Scientist: The target is the bacterial ribonuclease VapC: MKTVFVDTNIFLRYLTADDPIKYEKCRELFNRAVNGKVSLLTSEMVIAELIWTLQSFYKVAKDEVIEKITVVISTPNLIIPNSGIIAEALIIYSRKNIDYIDAYNSVFMKHHSTSNIYSYDSDFDTIGGIKRIEP

The starting design is an 83-residue minibinder: DDPFYKKQVKLYKKVKKILKEIEKEHKKGNEKRKKELLEELFSFLEKNFPGRKGLAYLAKALIARIDYKDDSLKKLQKIIDEN

Predicted complex (target, then binder):
Amino acid sequence: MKTVFVDTNIFLRYLTADDPIKYEKCRELFNRAVNGKVSLLTSEMVIAELIWTLQSFYKVAKDEVIEKITVVISTPNLIIPNSGIIAEALIIYSRKNIDYIDAYNSVFMKHHSTSNIYSYDSDFDTIGGIKRIEP
Amino acid sequence: DDPFYKKQVKLYKKVKKILKEIEKEHKKGNEKRKKELLEELFSFLEKNFPGRKGLAYLAKALIARIDYKDDSLKKLQKIIDEN
Repeated sequence: MKTVFVDTNIFLRYLTADDPIKYEKCRELFNRAVNGKVSLLTSEMVIAELIWTLQSFYKVAKDEVIEKITVVISTPNLIIPNSGIIAEALIIYSRKNIDYIDAYNSVFMKHHSTSNIYSYDSDFDTIGGIKRIEP
Repeated sequence: DDPFYKKQVKLYKKVKKILKEIEKEHKKGNEKRKKELLEELFSFLEKNFPGRKGLAYLAKALIARIDYKDDSLKKLQKIIDEN
């Protein structure tokens, strides 16, 4: 069974239903994945873009963004590299007033056994186990 | 309007509720109740797990924040690996 890549727009049609015809086609696609009829792949970058777009363009409340992404990363036969890092980042994002990207990077650093970050962003001062330094 | 989406949201909300109670009992130091809730979580994830790896990862991330040395992380990882 050949694996097919899924772009951000496909997730957006499904999660927002802003185009009813495209929504139904995307829902059918994901239903086929759930039933093992297709193999799907997406990337960490698509997930990050999806979170940003839902929050910034569609004005979806943070709790609802997290709910929608949890459904995505829990979809059978949708392959997402580093879904464990993504899940951990979502928890940090849910509990702290920081951007998802900062939450993701904090988890990424932990998985690479590094705790010091060069950054001008003081949001990292709120994340336990991370030391922010400036050049 | 999508039965799969609605089901996954219900599962997510149940996991989140159990995890919130575990955190509450942990802060109280009520280890007996914490252990009971952990077993409830494990049973729930095992029963509902096939194809729902993301829920188990979320549970693991939250448990790690309250008790890194608990054998619970190993048990959750075993559930993830077996499915």

Where do they meet?

Colleague: The binder's first helix and the loop before it cover target Y14, V34, E67, V71 and their neighbours, and the helix's far end reaches target R95. Its third helix lies along target S74, S83, E88 and I91. All the structures and binding effects we discuss are computed predictions, not experimental measurements.

Scientist: Call the best design so far the parent. What does swapping the binder's Y to I at position 5 do?

Colleague: Predicted affinity decreases. The tyrosine, in the first helix, rests against target Y14 and V71, while the variant has no reliable placement. A short, branched side chain may cover that surface less well.

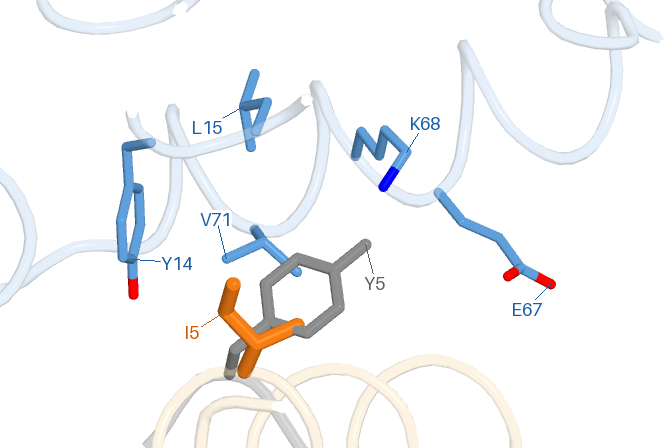
Y to I at position 5, with the old side chain gray, the new one orange, and target residues including Y14 and V71 blue. Only one of the repeated predictions is pictured each time, with dashes for its possible hydrogen bonds; the text goes by what most predictions agree on, which may be fewer bonds.

Scientist: What about E to W at position 23 with L to T at position 55?

Colleague: The pair is predicted to diminish binding. In the parent, binder E23 forms a salt bridge with target R95, and the L55 backbone hydrogen-bonds to target S74. Tryptophan cannot keep that charge pair, but the variant's position is uncertain and neither swap can be blamed alone.

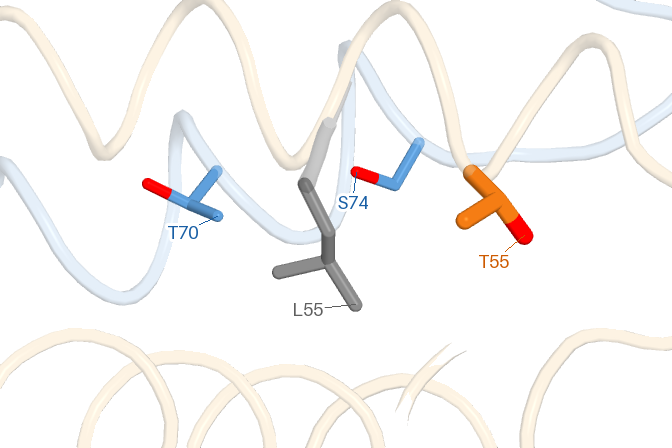
L to T at position 55, overlaid on the parent's pose, near target T70 and S74.

Scientist: And D to E at position 2?

Colleague: Predicted affinity falls. This loop aspartate hydrogen-bonds to target Y14 and sits against target R27. Glutamate keeps the charge, so its extra length may spoil the geometry, though there is no dependable structure to check.

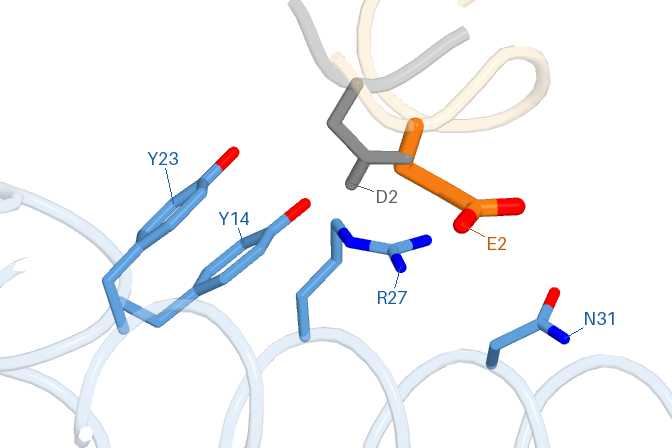
D to E at position 2, near target Y14 and R27.

Scientist: Take F to L at position 4 with K to G at position 13.

Colleague: Together they are expected to weaken binding. Binder F4 lies against target V34 and P76, while K13 only grazes target E67. The variant cannot be placed with confidence. Losing the ring could cost hydrophobic contact, and glycine could loosen the first helix.

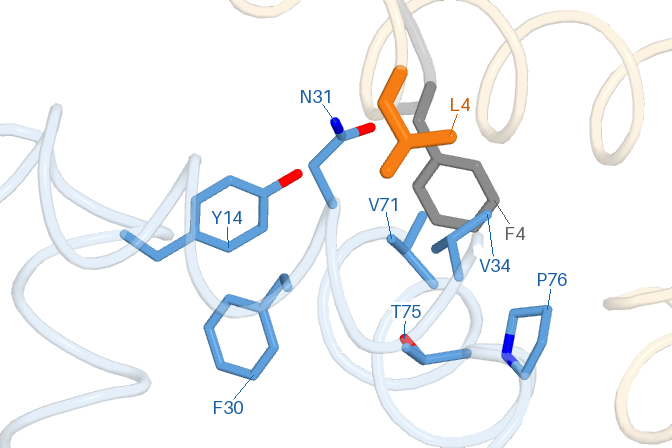
F to L at position 4, near target V34 and P76.

Scientist: How does A to K at position 64 fare?

Colleague: Predicted affinity increases greatly, and this variant becomes the parent. Alanine made no lasting contact from the third helix, whereas lysine reaches target E88 in a salt bridge, the likely source of the gain. The backbones of binder G51 and G54 also pick up hydrogen bonds to target S74.

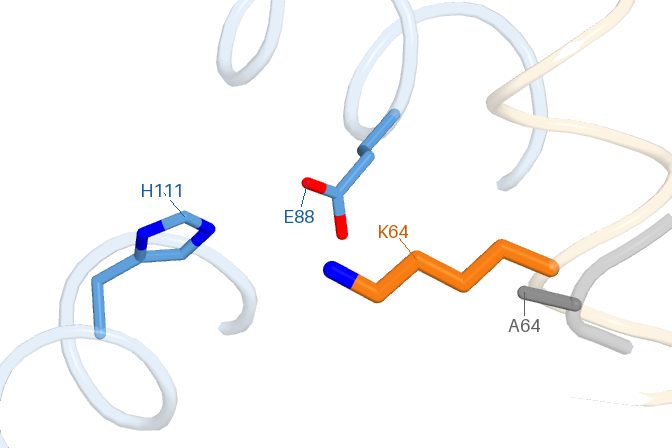
A to K at position 64, near target E88 and H111.

Scientist: On that parent, what about Y to W at position 5?

Colleague: It is predicted to diminish binding. Tryptophan still covers target Y14 and V71 and adds L15, but loses the hydrogen bond that tyrosine makes to target K68 in this parent. Binder G54's backbone bond goes too. The broader ring apparently does not compensate.

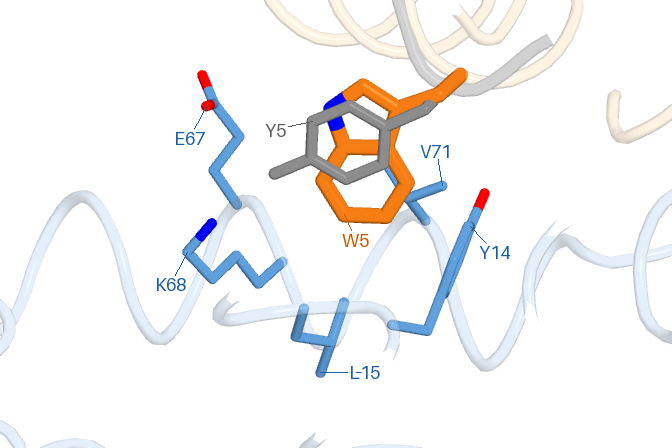
Y to W at position 5, near target Y14, L15, K68 and V71.

Scientist: And E to D at position 23?

Colleague: Modelled affinity decreases. Both side chains form the salt bridge with target R95, so the contacts do not explain it. Glutamate's longer reach may make the pairing easier.

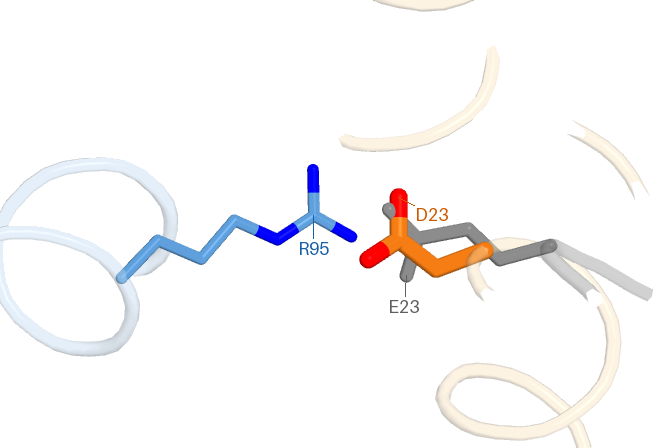
E to D at position 23, beside target R95.

Scientist: What happens with A to L at position 61?

Colleague: Predicted affinity drops sharply. This third-helix alanine nestles against target A87 and E88, and with leucine no trustworthy arrangement emerges. There is probably little room beyond a methyl group.

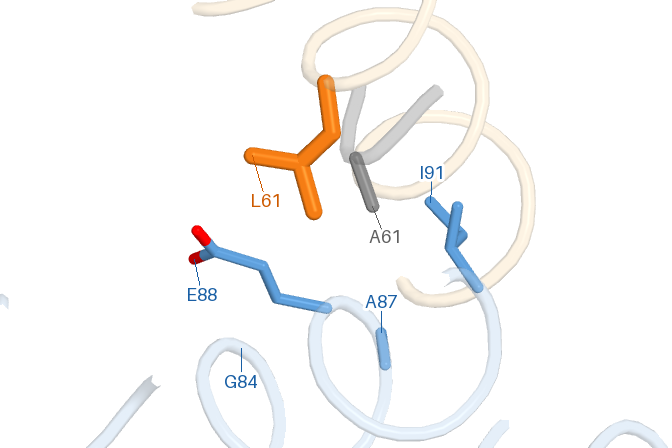
A to L at position 61, near target A87, E88 and I91.

Scientist: And A to Q at position 61?

Colleague: That also brings a large predicted decrease, again with an uncertain pose. Since a polar and a hydrophobic replacement both suffer, size seems the common problem.

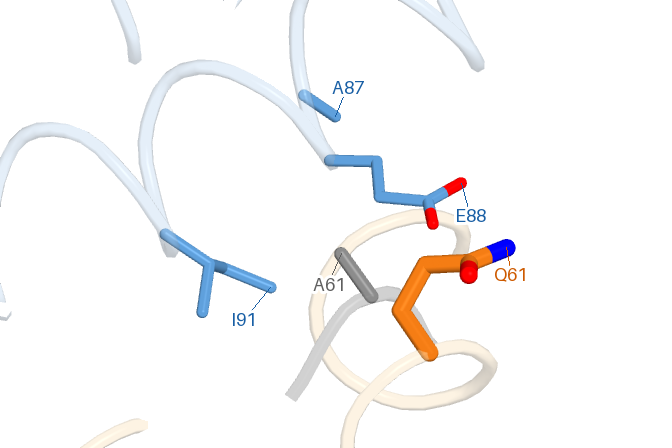
A to Q at position 61, near target A87, E88 and I91.

Scientist: What does K to I at position 64 do?

Colleague: It is predicted to diminish binding greatly. The salt bridge to target E88 disappears, and isoleucine merely brushes target K110. Taken with alanine, this suggests the position needs reach and positive charge.

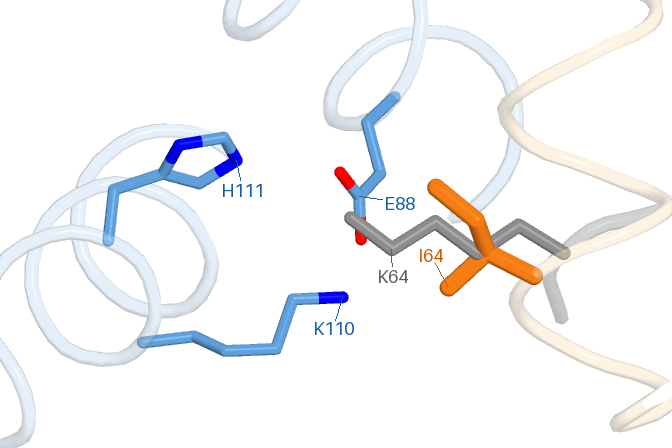
K to I at position 64, near target E88 and K110.

Scientist: How about R to Y at position 65?

Colleague: Predicted affinity increases, and the swap is carried forward. The third-helix arginine held a positive charge near target R95 and K96. Tyrosine instead lies against target I91, I92 and R95, plausibly relieving repulsion while covering a hydrophobic patch.

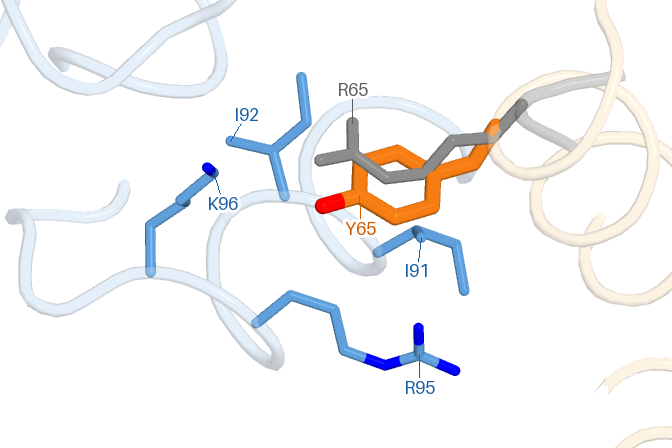
R to Y at position 65, near target I91, I92, R95 and K96.

Scientist: Take Y to L at position 57 with Y to E at position 68.

Colleague: The pair is predicted to boost binding, and both swaps join the parent. In the third helix, leucine keeps tyrosine's contact with target S83 but not G84. Binder position 68, in a loop, has no persistent partner before or after. The contacts do not explain the gain, and either swap could be responsible.

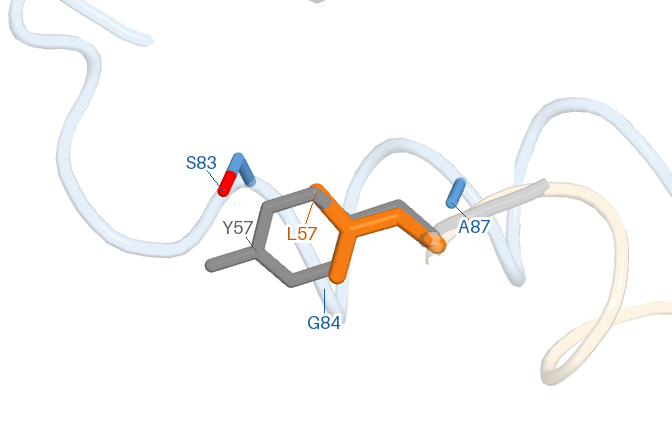
Y to L at position 57, near target S83 and G84.

Scientist: What about Q to I at position 8?

Colleague: Predicted affinity is essentially unchanged, so the parent stays. This first-helix position keeps target V71 and adds S74, while binder L58 shifts from target I91 to T70, I73 and A87. The gains and losses may cancel.

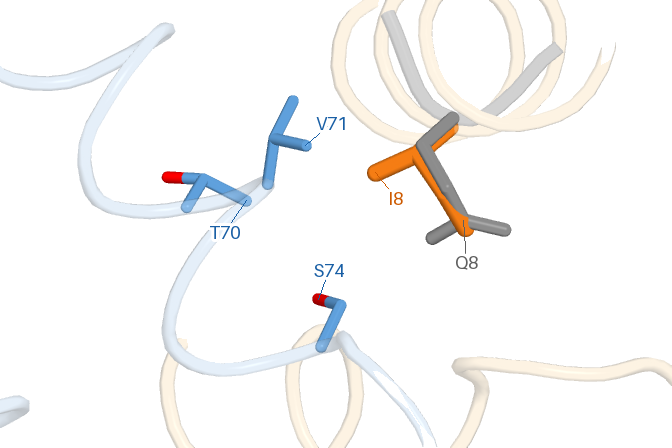
Q to I at position 8, near target V71 and S74.

Scientist: And L to F at position 62?

Colleague: Expected binding holds steady, and the swap is not kept. Either residue meets target I91 from the third helix. Binder G51 loses its bond to target S74 and binder K27 nears the like-charged target R95, without evident net cost.

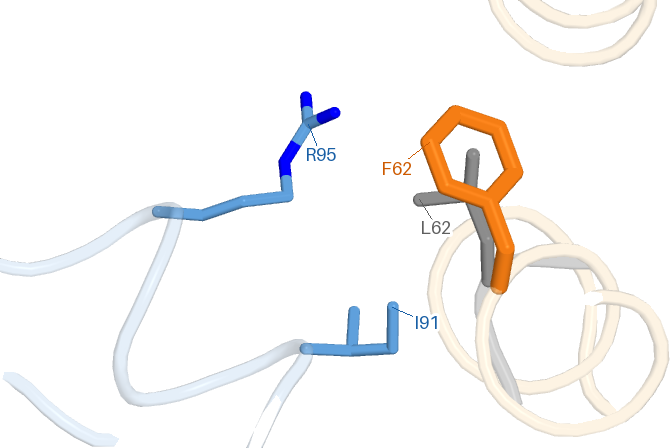
L to F at position 62, near target I91 and R95.

Scientist: What of L to V at position 62?

Colleague: Again predicted affinity is about level, and leucine stays. Valine also reaches target I91, so this spot seems to accept hydrophobic side chains of several sizes.

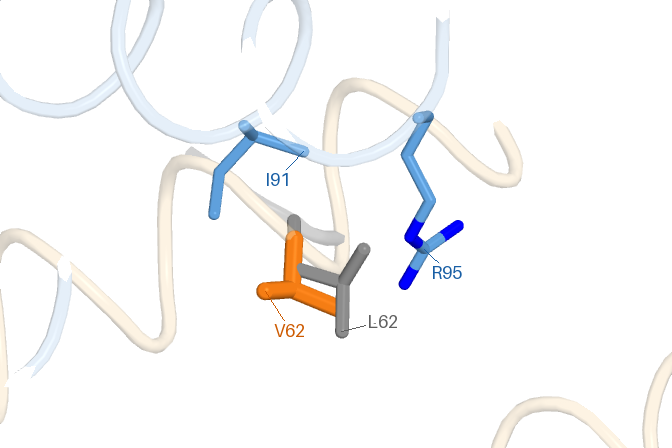
L to V at position 62, near target I91 and R95.

Scientist: Consider Y to F at position 5 with Y to A at position 65.

Colleague: Predicted affinity decreases steeply. Phenylalanine keeps the ring contacts but lacks the hydroxyl to bond with target K68. Alanine retains target R95 but gives up I91 and I92. Either loss could matter, and a new salt bridge from binder K13 to target E67 does not rescue the variant.

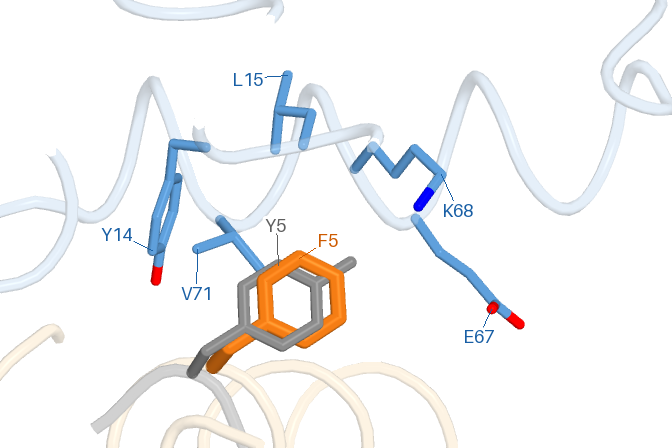
Y to F at position 5, near target Y14, K68 and V71.

Scientist: And Y to H at position 12 with G to Q at position 54?

Colleague: A large loss of binding is predicted. In the first helix, histidine keeps target T70 but trades tyrosine's contact with target E67 for a hydrogen bond to S74. Glutamine presses on that same serine, which glycine only skimmed, and binder Y5 and G51 lose their hydrogen bonds to the target. Crowding is possible, but the swaps' effects cannot be separated.

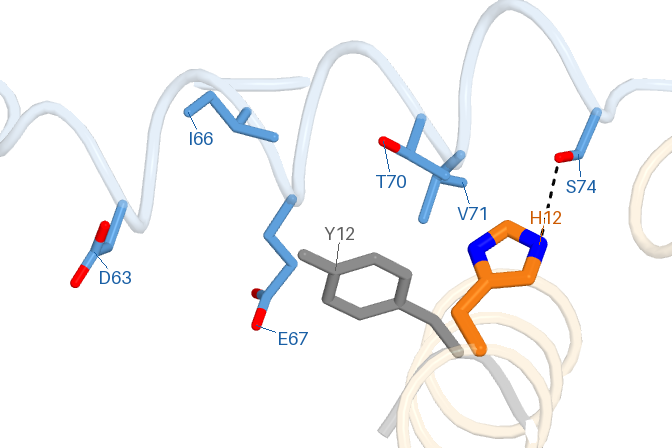
Y to H at position 12, near target E67, T70 and S74.

Scientist: How does L to Y at position 58 fare?

Colleague: Modelled affinity stays about the same, and the parent is retained. Both side chains lean on target I91 from the third helix. Target S74 gains a hydrogen bond from binder Q8 and loses the one from G51, perhaps an even exchange.

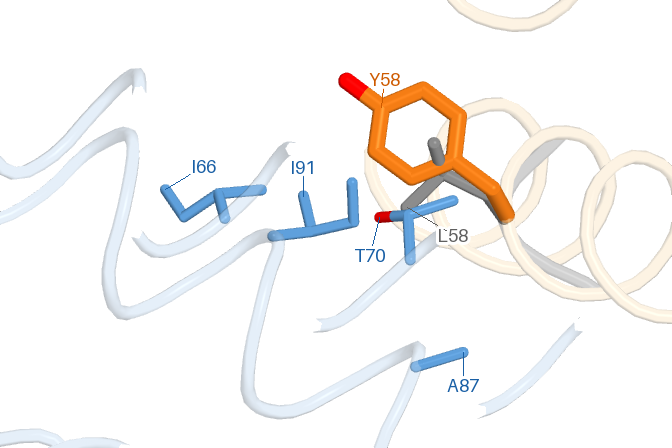
L to Y at position 58, near target T70, A87 and I91.

Scientist: Which design ranks highest overall?

Colleague: The one carrying K64, Y65, L57 and E68. It has a confidently modelled interface and is predicted to bind far better than the start: DDPFYKKQVKLYKKVKKILKEIEKEHKKGNEKRKKELLEELFSFLEKNFPGRKGLALLAKALIKYIDEKDDSLKKLQKIIDEN

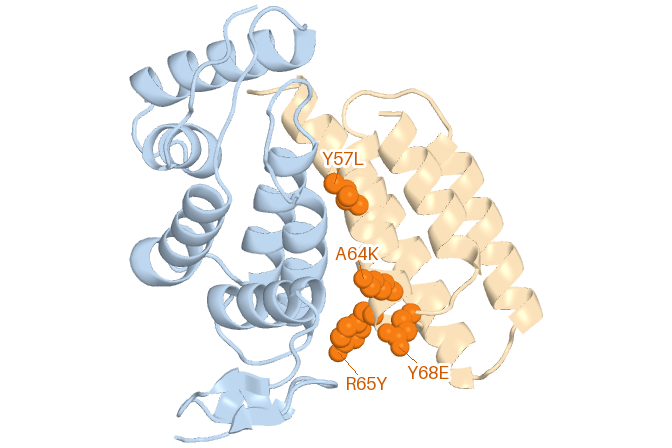
The whole final complex, with the target pale blue, the binder pale orange, and side chains that differ from the start as orange spheres.

Scientist: So what does this target want from a binder?

Colleague: On the third helix, the predictions favor a long, positive side chain at 64 for target E88, a tiny one at 61 against target A87, and an uncharged aromatic at 65 over target I91 and I92. Binder positions 58 and 62 tolerate other hydrophobic or aromatic residues, and position 8 accepts isoleucine. L57 and E68 are supported only as a pair.

On the first helix and its leading loop, they favor aspartate at 2 for target Y14, tyrosine at 5 for target Y14, K68 and V71, and glutamate at 23 for target R95. Binder F4 and Y12 look worth keeping, though that evidence comes from paired swaps. The predictions argue against bulk at 61, positive charge at 65, and losing the salt bridge at 64. Even changing an acid's length at 2 or 23 lowers predicted affinity.